How does a small protein hold on to a surface where arginines and lysines lie among acidic groups and patches of nonpolar side chain? Each polar group it buries gives up water and needs a partner in return. This is the problem posed by chromosomal protein MC1 from Halobacteria, here paired with a 66-residue minibinder. None of these binders has been made or tested, so every structure and outcome is computed.

Target: MVREDGKRNFVMLEDGEKTKQFTGEMPRQAALKAARRLDGYESYDSESDAEADPTEIRLLERGTDRVHIYHAWAWEDTAPNTKPGWMKENNVSSVMRGNVSKQRIEHTDT

Starting binder: SIEEALRSGDDDDMLVAAGDVVEREGREAARRILRALDPDDTEPTMSTNTITLINELYMNLDYYEQ

A model of the two together, with the target as the first chain:
Amino acid sequence: MVREDGKRNFVMLEDGEKTKQFTGEMPRQAALKAARRLDGYESYDSESDAEADPTEIRLLERGTDRVHIYHAWAWEDTAPNTKPGWMKENNVSSVMRGNVSKQRIEHTDT
Amino acid sequence: SIEEALRSGDDDDMLVAAGDVVEREGREAARRILRALDPDDTEPTMSTNTITLINELYMNLDYYEQ
Repeated sequence: MVREDGKRNFVMLEDGEKTKQFTGEMPRQAALKAARRLDGYESYDSESDAEADPTEIRLLERGTDRVHIYHAWAWEDTAPNTKPGWMKENNVSSVMRGNVSKQRIEHTDT
Repeated sequence: SIEEALRSGDDDDMLVAAGDVVEREGREAARRILRALDPDDTEPTMSTNTITLINELYMNLDYYEQ
């Protein structure tokens, strides 16, 4: 289902059950939101460590039979040498960062 | 710049370049770049640097669209 602002809605599936919902202009945007909200990722403090233990994210696009499959990882970045303006303006000392790798699209029968 | 960040492959350079696009050029400019770089979710293969830059652009858009 496409939202009134043109964004798409995705529902994360865990063991076939609908859980959290995310919006995005593209499935990758929704996958990145999901990556930053997965349990346990806060225990990594580098992308290299997080990337070695990726999580599969399954996003059902609402209104379709498409399930977008990503591998996702996230880590806490405590002090990048160079910060974007929103980090400086908000005195952010650390930020949860995420990354995703597109795997495939699966189609549901349900 | 985005081109300089992609050439270097440095994650911090890509983070800064993505943030600069959204802050200085605006969110619509970032969406135009993403439409050119992100393969409309139909092709699975891109360079690691391109994937990283795309992901950083989305993260910056998400910050400002919350």

The starting binder is the initial running best. Edited residues always belong to the binder, and the partners they touch belong to the target.

Problem: Val16, in binder helix 2, packs against target Thr82. Would you keep the V16D variant or drop it?

Solution: Drop it; predicted binding suffers, and no reliable pose emerges. A carboxylate probably makes a poor substitute in a nonpolar contact.

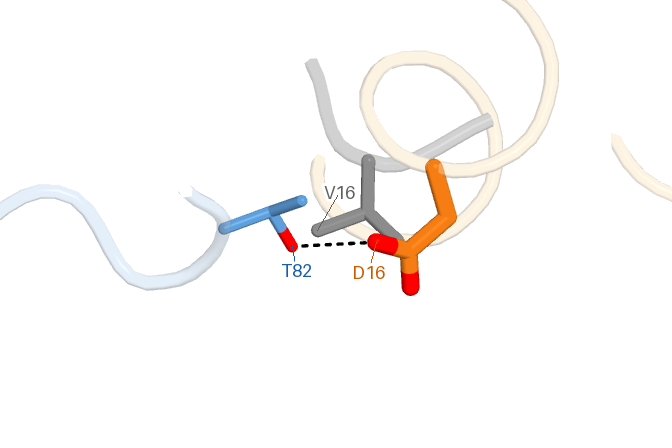
V16D beside Thr82, with the old side chain gray, the new one orange and target residues blue. The close-ups each come from a single predicted structure, whose polar contacts are dashed; a bond that most other predictions lack is treated as absent in the text.

Problem: Asp12 grazes Pro80, while Arg31, Asp38 and Glu65 form salt bridges with Glu25, Arg28 and Lys7, respectively. How do D12N, R31H, D38E and E65K together affect the thermodynamic favourability of binding?

Solution: It is predicted to fall steeply, leaving the pose uncertain. Disturbing several charge pairs may be responsible, but no single edit can be blamed.

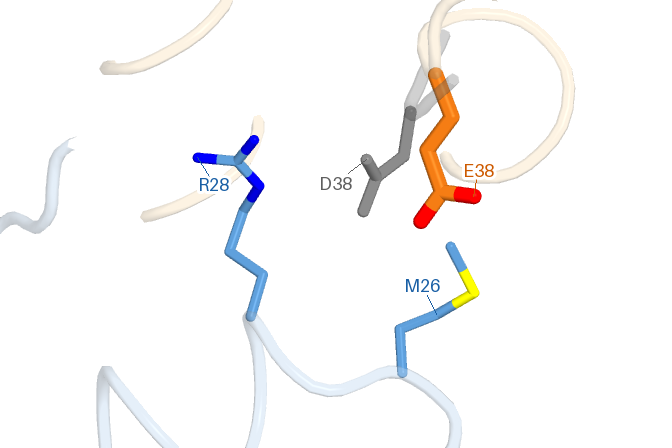
D38E overlaid on the earlier pose, near Met26 and Arg28.

Problem: Leu61, in helix 4, only brushes Gln29. Would swapping the running best for the L61F variant improve our hit?

Solution: No, it is a predicted setback, with no dependable placement. So faint an original contact does not explain the loss.

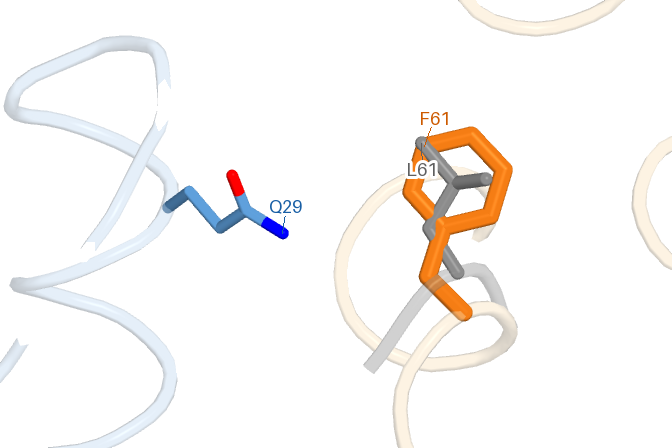
L61F overlaid on the earlier pose, beside Gln29.

Problem: Asn55, in helix 4, lies against Leu32 and hydrogen-bonds to Asn99. Could N55P cost the binder some grip?

Solution: Yes, the modelled grip loosens drastically and the pose is unresolved. Proline cannot supply that hydrogen bond and may also distort the helix.

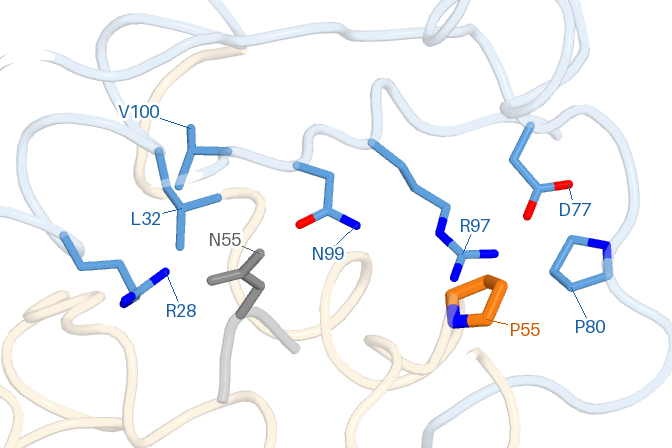
N55P overlaid on the earlier pose, near Arg28, Leu32 and Asn99.

Problem: Take Asn55 again, with its partners Leu32 and Asn99. Is complex formation favoured or disfavoured by N55H?

Solution: Strongly disfavoured, by prediction, with no trustworthy pose. Histidine can hydrogen-bond, so the site probably also needs asparagine's size and geometry.

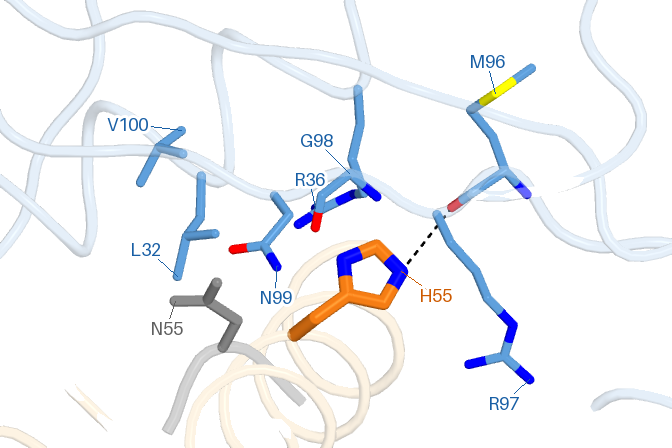
N55H near Leu32, Arg36 and Asn99.

Problem: Asp11 sits near the like-charged Glu47, Glu23 hydrogen-bonds to the backbone of Gly85 and Trp86, Arg31 pairs with Glu25, and Asp40 skims Met26. Do D11I, E23M, R31E and D40E disrupt association?

Solution: No, predicted association is about the same, and the running best stays. Ile11 has no steady partner, Met23 rests on Glu89, and Glu31 faces the like charge of Glu25. Glu40 pairs with Arg8 and reaches Pro27 and Lys102. Gains and losses may cancel.

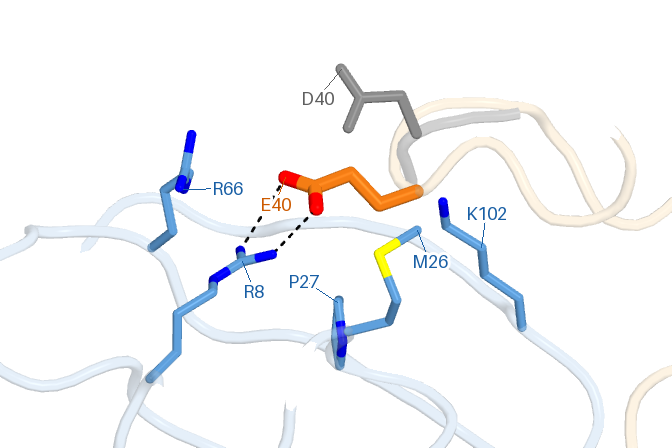
D40E near Arg8, Pro27 and Lys102.

Problem: Asp12 grazes Pro80, Arg31 pairs with Glu25, and Ile54 brushes Arg28. Asp41 packs on Pro27 and makes a backbone hydrogen bond to Lys102. Would you keep or drop a variant with D12N, R31I, D41M and I54T?

Solution: Drop it; predicted binding suffers badly, and no clear pose remains. The four effects cannot be separated.

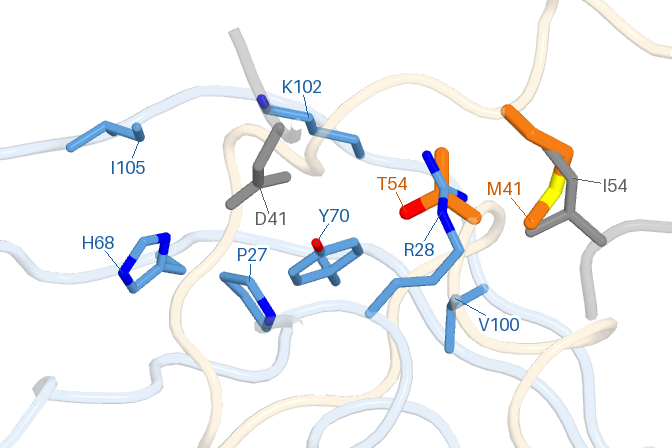
D41M and I54T overlaid on the earlier pose, near Pro27, Arg28 and Lys102.

Problem: Asn60, in helix 4, hydrogen-bonds to Trp86. How does N60V affect the favourability of binding?

Solution: It goes up in the prediction, and this design becomes the running best. Val60 packs against Trp86, suggesting that the indole ring gains more from a nonpolar neighbour than from a hydrogen bond.

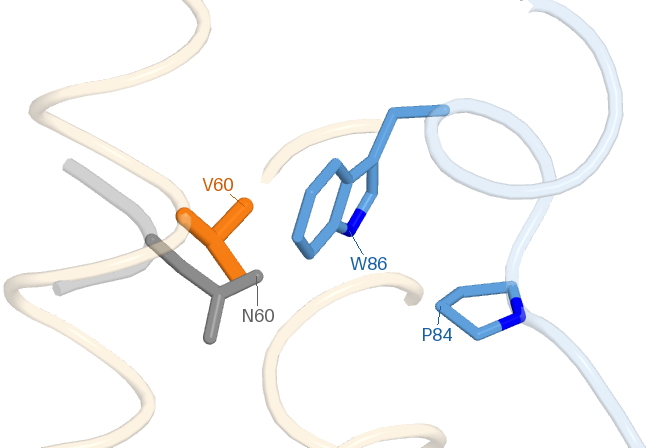
N60V beside Pro84 and Trp86.

Problem: Neighbouring Met59 now also rests on Trp86. Would swapping in the M59L variant improve our hit?

Solution: Yes, a predicted improvement, so M59L joins N60V. Leu59 packs against Arg36, while binder Tyr58 loses touch with Met26. The less flexible leucine may cost less to fix in place.

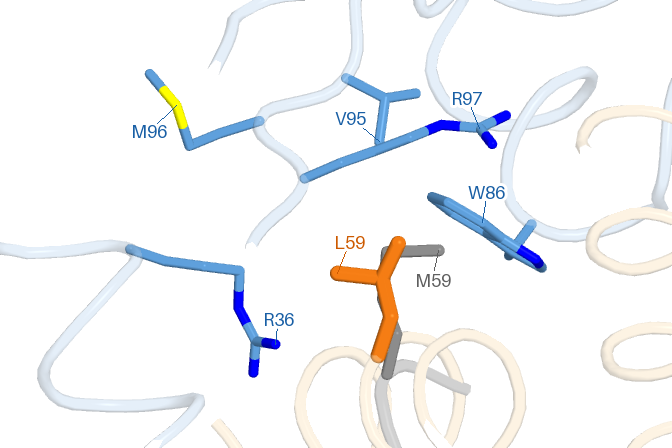
M59L among Arg36, Trp86, Val95 and Arg97.

Problem: Val16 touches Pro80 and Thr82, Arg31 pairs with Glu25, Asp38 lies against Met26 and Arg28, and Val60 meets Trp86. Could V16F, R31H, D38Q and V60N cost the binder grip?

Solution: Yes, the predicted grip is far weaker, with no settled pose. Undoing N60V probably contributes, though the other edits may too.

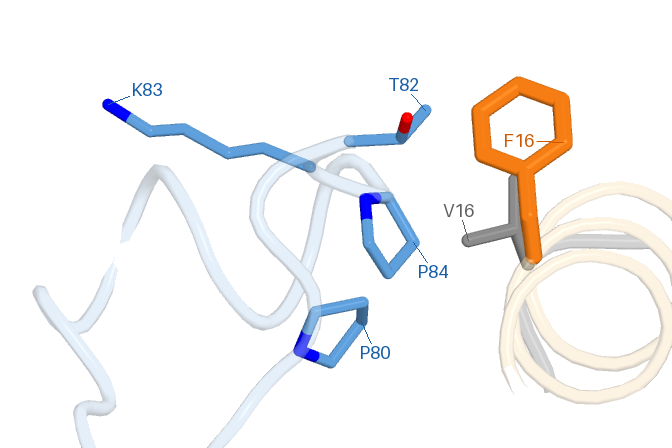
V16F overlaid on the earlier pose, near Pro80, Thr82 and Pro84.

Problem: Glu65, at the end of helix 4, forms a salt bridge with Lys7. Does E65Q favour or disfavour complex formation?

Solution: It is computed to disfavour it. Gln65 hydrogen-bonds to Lys33 instead, and this neutral contact apparently cannot replace the charge pair.

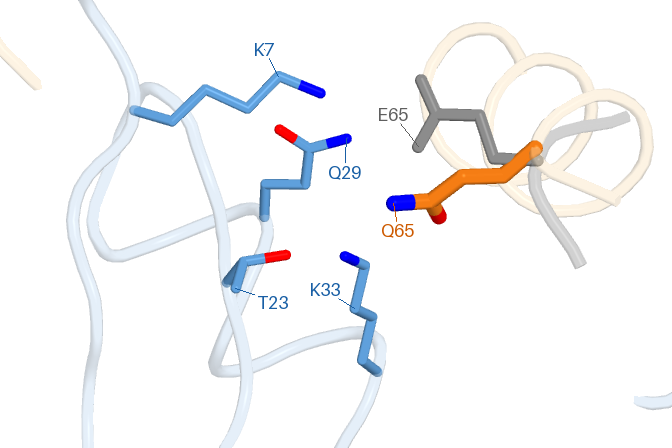
E65Q near Lys7 and Lys33.

Problem: Asp11 pairs with Arg97, Leu15 packs on Pro80, and Leu59 on Arg36. Asn55 hydrogen-bonds to Arg28 and Asn99. Do D11W, L15F, N55E and L59Q disrupt association?

Solution: Yes, predicted association is severely disrupted and the pose is in doubt. Losing Asn55 is a plausible cause, given the earlier designs, but it is not isolated here.

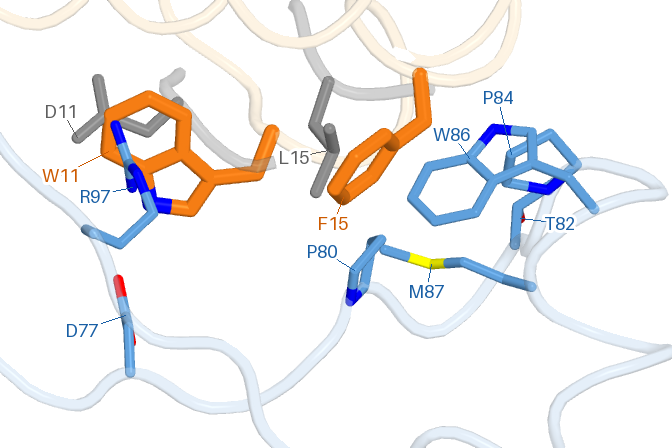
L15F and D11W near Pro80, Trp86 and Arg97.

Problem: Asp12, in helix 2, touches Pro80 and pairs with Arg97, but also lies near the acidic Asp77. Would you keep or drop D12I?

Solution: Either way; predicted binding hardly shifts, so the running best stays. Ile12 retains the Pro80 contact. Removing the charge sheds both an attraction and a repulsion, which may balance.

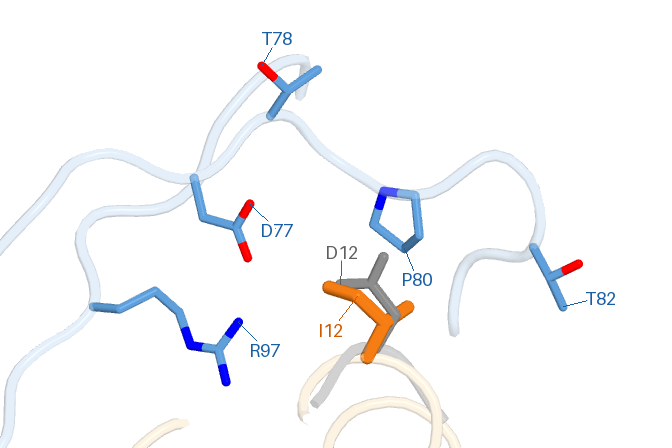
D12I near Asp77, Pro80 and Arg97.

Problem: Tyr58, in helix 4, lies across Arg28, Gln29 and Leu32. How does Y58F affect the favourability of binding?

Solution: The modelled favourability goes down. Phe58 keeps Gln29 and Leu32 but exchanges Arg28 for Met26. The hydroxyl may help seat the ring in these partly polar surroundings.

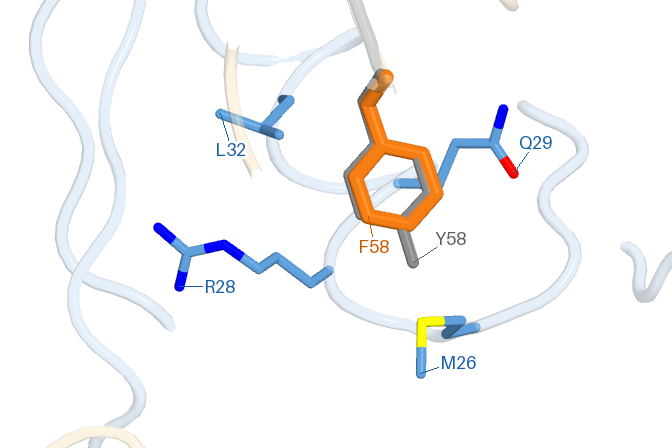
Y58F among Met26, Arg28, Gln29 and Leu32.

Problem: Asp12 sits by Asp77, Pro80 and Arg97, Leu15 touches Pro80, and Arg35 pairs with Glu25. Tyr63 packs on Trp86 and hydrogen-bonds to Asn90. Would a variant with D12N, L15Y, R35K and Y63F improve our hit?

Solution: Yes, a predicted improvement, and all four edits carry forward. Asn12 hydrogen-bonds to the Thr82 backbone, Tyr15 lies against Arg97, and Phe63 packs on Trp86, Asn90 and Val92. Lys35 scarcely reaches Glu25. The new packing and hydrogen bond may outweigh the lost polar contacts, but the credit belongs to the set.

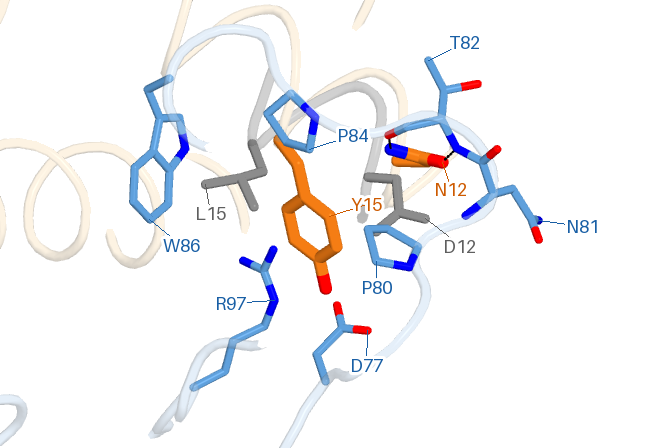
D12N and L15Y near Pro80, Thr82 and Arg97.

Problem: Glu65 still pairs with Lys7. Could E65R cost the binder some grip?

Solution: Yes, the predicted grip loosens sharply, and no convincing pose is found. Reversing the charge probably turns attraction into repulsion, consistent with the milder loss for neutral glutamine.

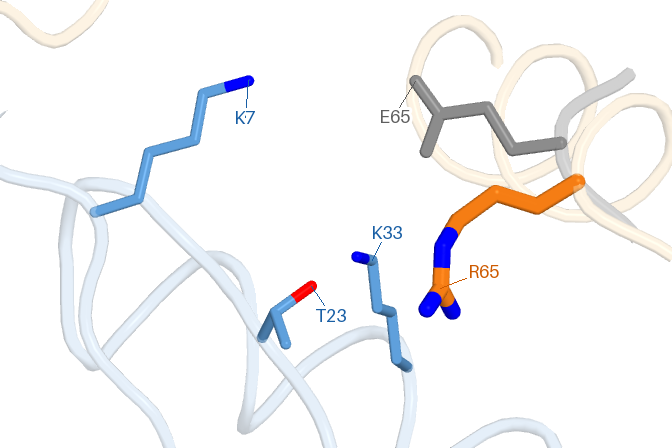
E65R near Lys7 and Lys33.

Problem: Tyr15 rests on Arg97, Asp41 meets Pro27 and Lys102, and Glu65 pairs with Lys7. Asp62 hydrogen-bonds to Gln29, touches Lys33 and pairs with Arg36. Do Y15F, D41Q, D62S and E65Q favour or disfavour complex formation?

Solution: They heavily disfavour it in the prediction, and the binder cannot be placed reliably. Three acids vanish from a basic surface, a likely cost, though only E65Q has been tried alone.

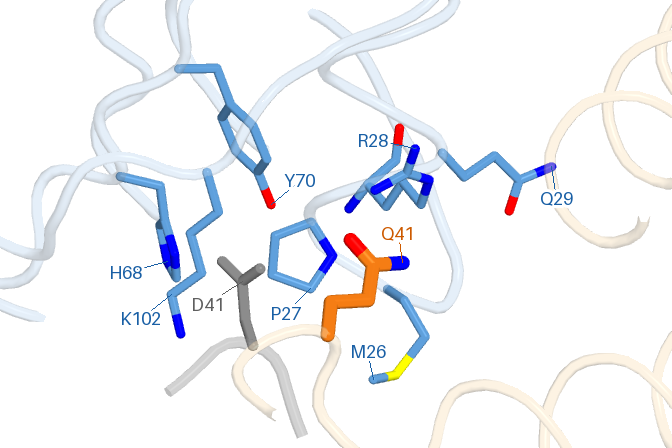
D41Q overlaid on the earlier pose, near Pro27 and Lys102.

Problem: Val60 packs against Trp86. Does V60T disrupt association?

Solution: Yes, predicted association weakens. Thr60 both packs on Trp86 and hydrogen-bonds to it, but binder Asn12 and Tyr64 lose their hydrogen bonds to Thr82 and Asn90. As with asparagine, a polar group here seems less useful than a nonpolar one.

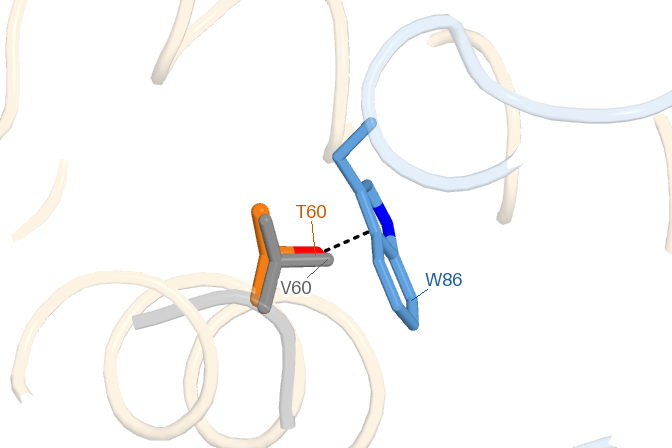
V60T beside Trp86.

Problem: Gly19, in helix 2, makes only glancing contact with Trp86. Would you keep or drop G19F?

Solution: Drop it; predicted binding suffers. Phe19 reaches Thr82, Lys83 and Pro84, but the pose shifts, with binder Asn12 leaving Thr82 and Tyr15 leaving Arg97. The ring probably needs more room than the original arrangement allows.

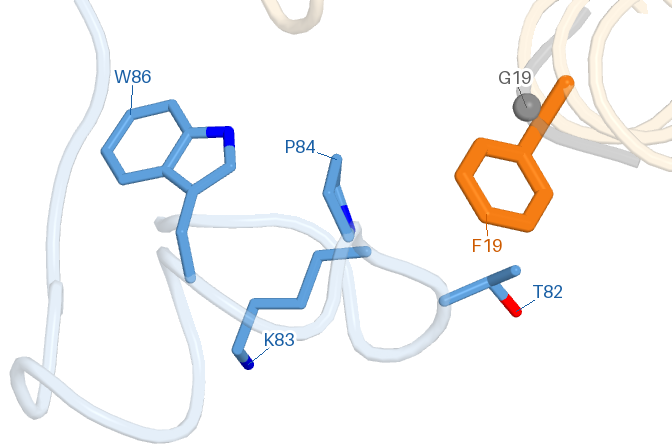
G19F near Thr82, Lys83, Pro84 and Trp86.

The best design overall carries D12N, L15Y, R35K, M59L, N60V and Y63F. It is predicted to bind far better than the start, and its modelled interface is confident.

Final binder: SIEEALRSGDDNDMYVAAGDVVEREGREAARRILKALDPDDTEPTMSTNTITLINELYLVLDFYEQ

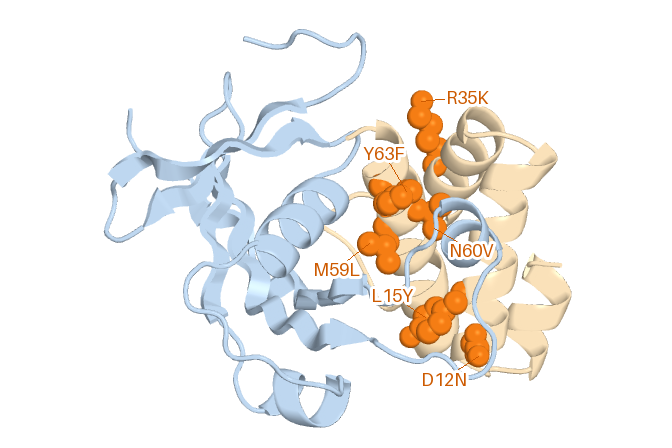
The final complex, with the target pale blue, the binder pale orange and side chains changed from the start as orange spheres.

What, then, does this target want? The predictions favor an interface carried mainly by binder helix 4. It uses nonpolar Val60 and aromatic Phe63 and Tyr64 against target Trp86, with Leu59 against Arg36, Val95 and Arg97. Binder position 55 prefers asparagine for its hydrogen bonds to Arg28 and Asn99, and position 58 prefers tyrosine over phenylalanine.

Binder acids answer the target's bases: Glu65 with Lys7, Asp62 with Arg36 and Glu56 with Arg97, although only the first is probed alone. Helix 2 adds Asn12 and Val16 at Thr82 and Tyr15 at Arg97, while the binder's loop holds Pro27 and Lys102 through Asp41.

The predictions argue against polar side chains at binder position 60, an acid at 16, a neutral or positive residue at 65, replacing Asn55, and bulky rings at 19 or 61.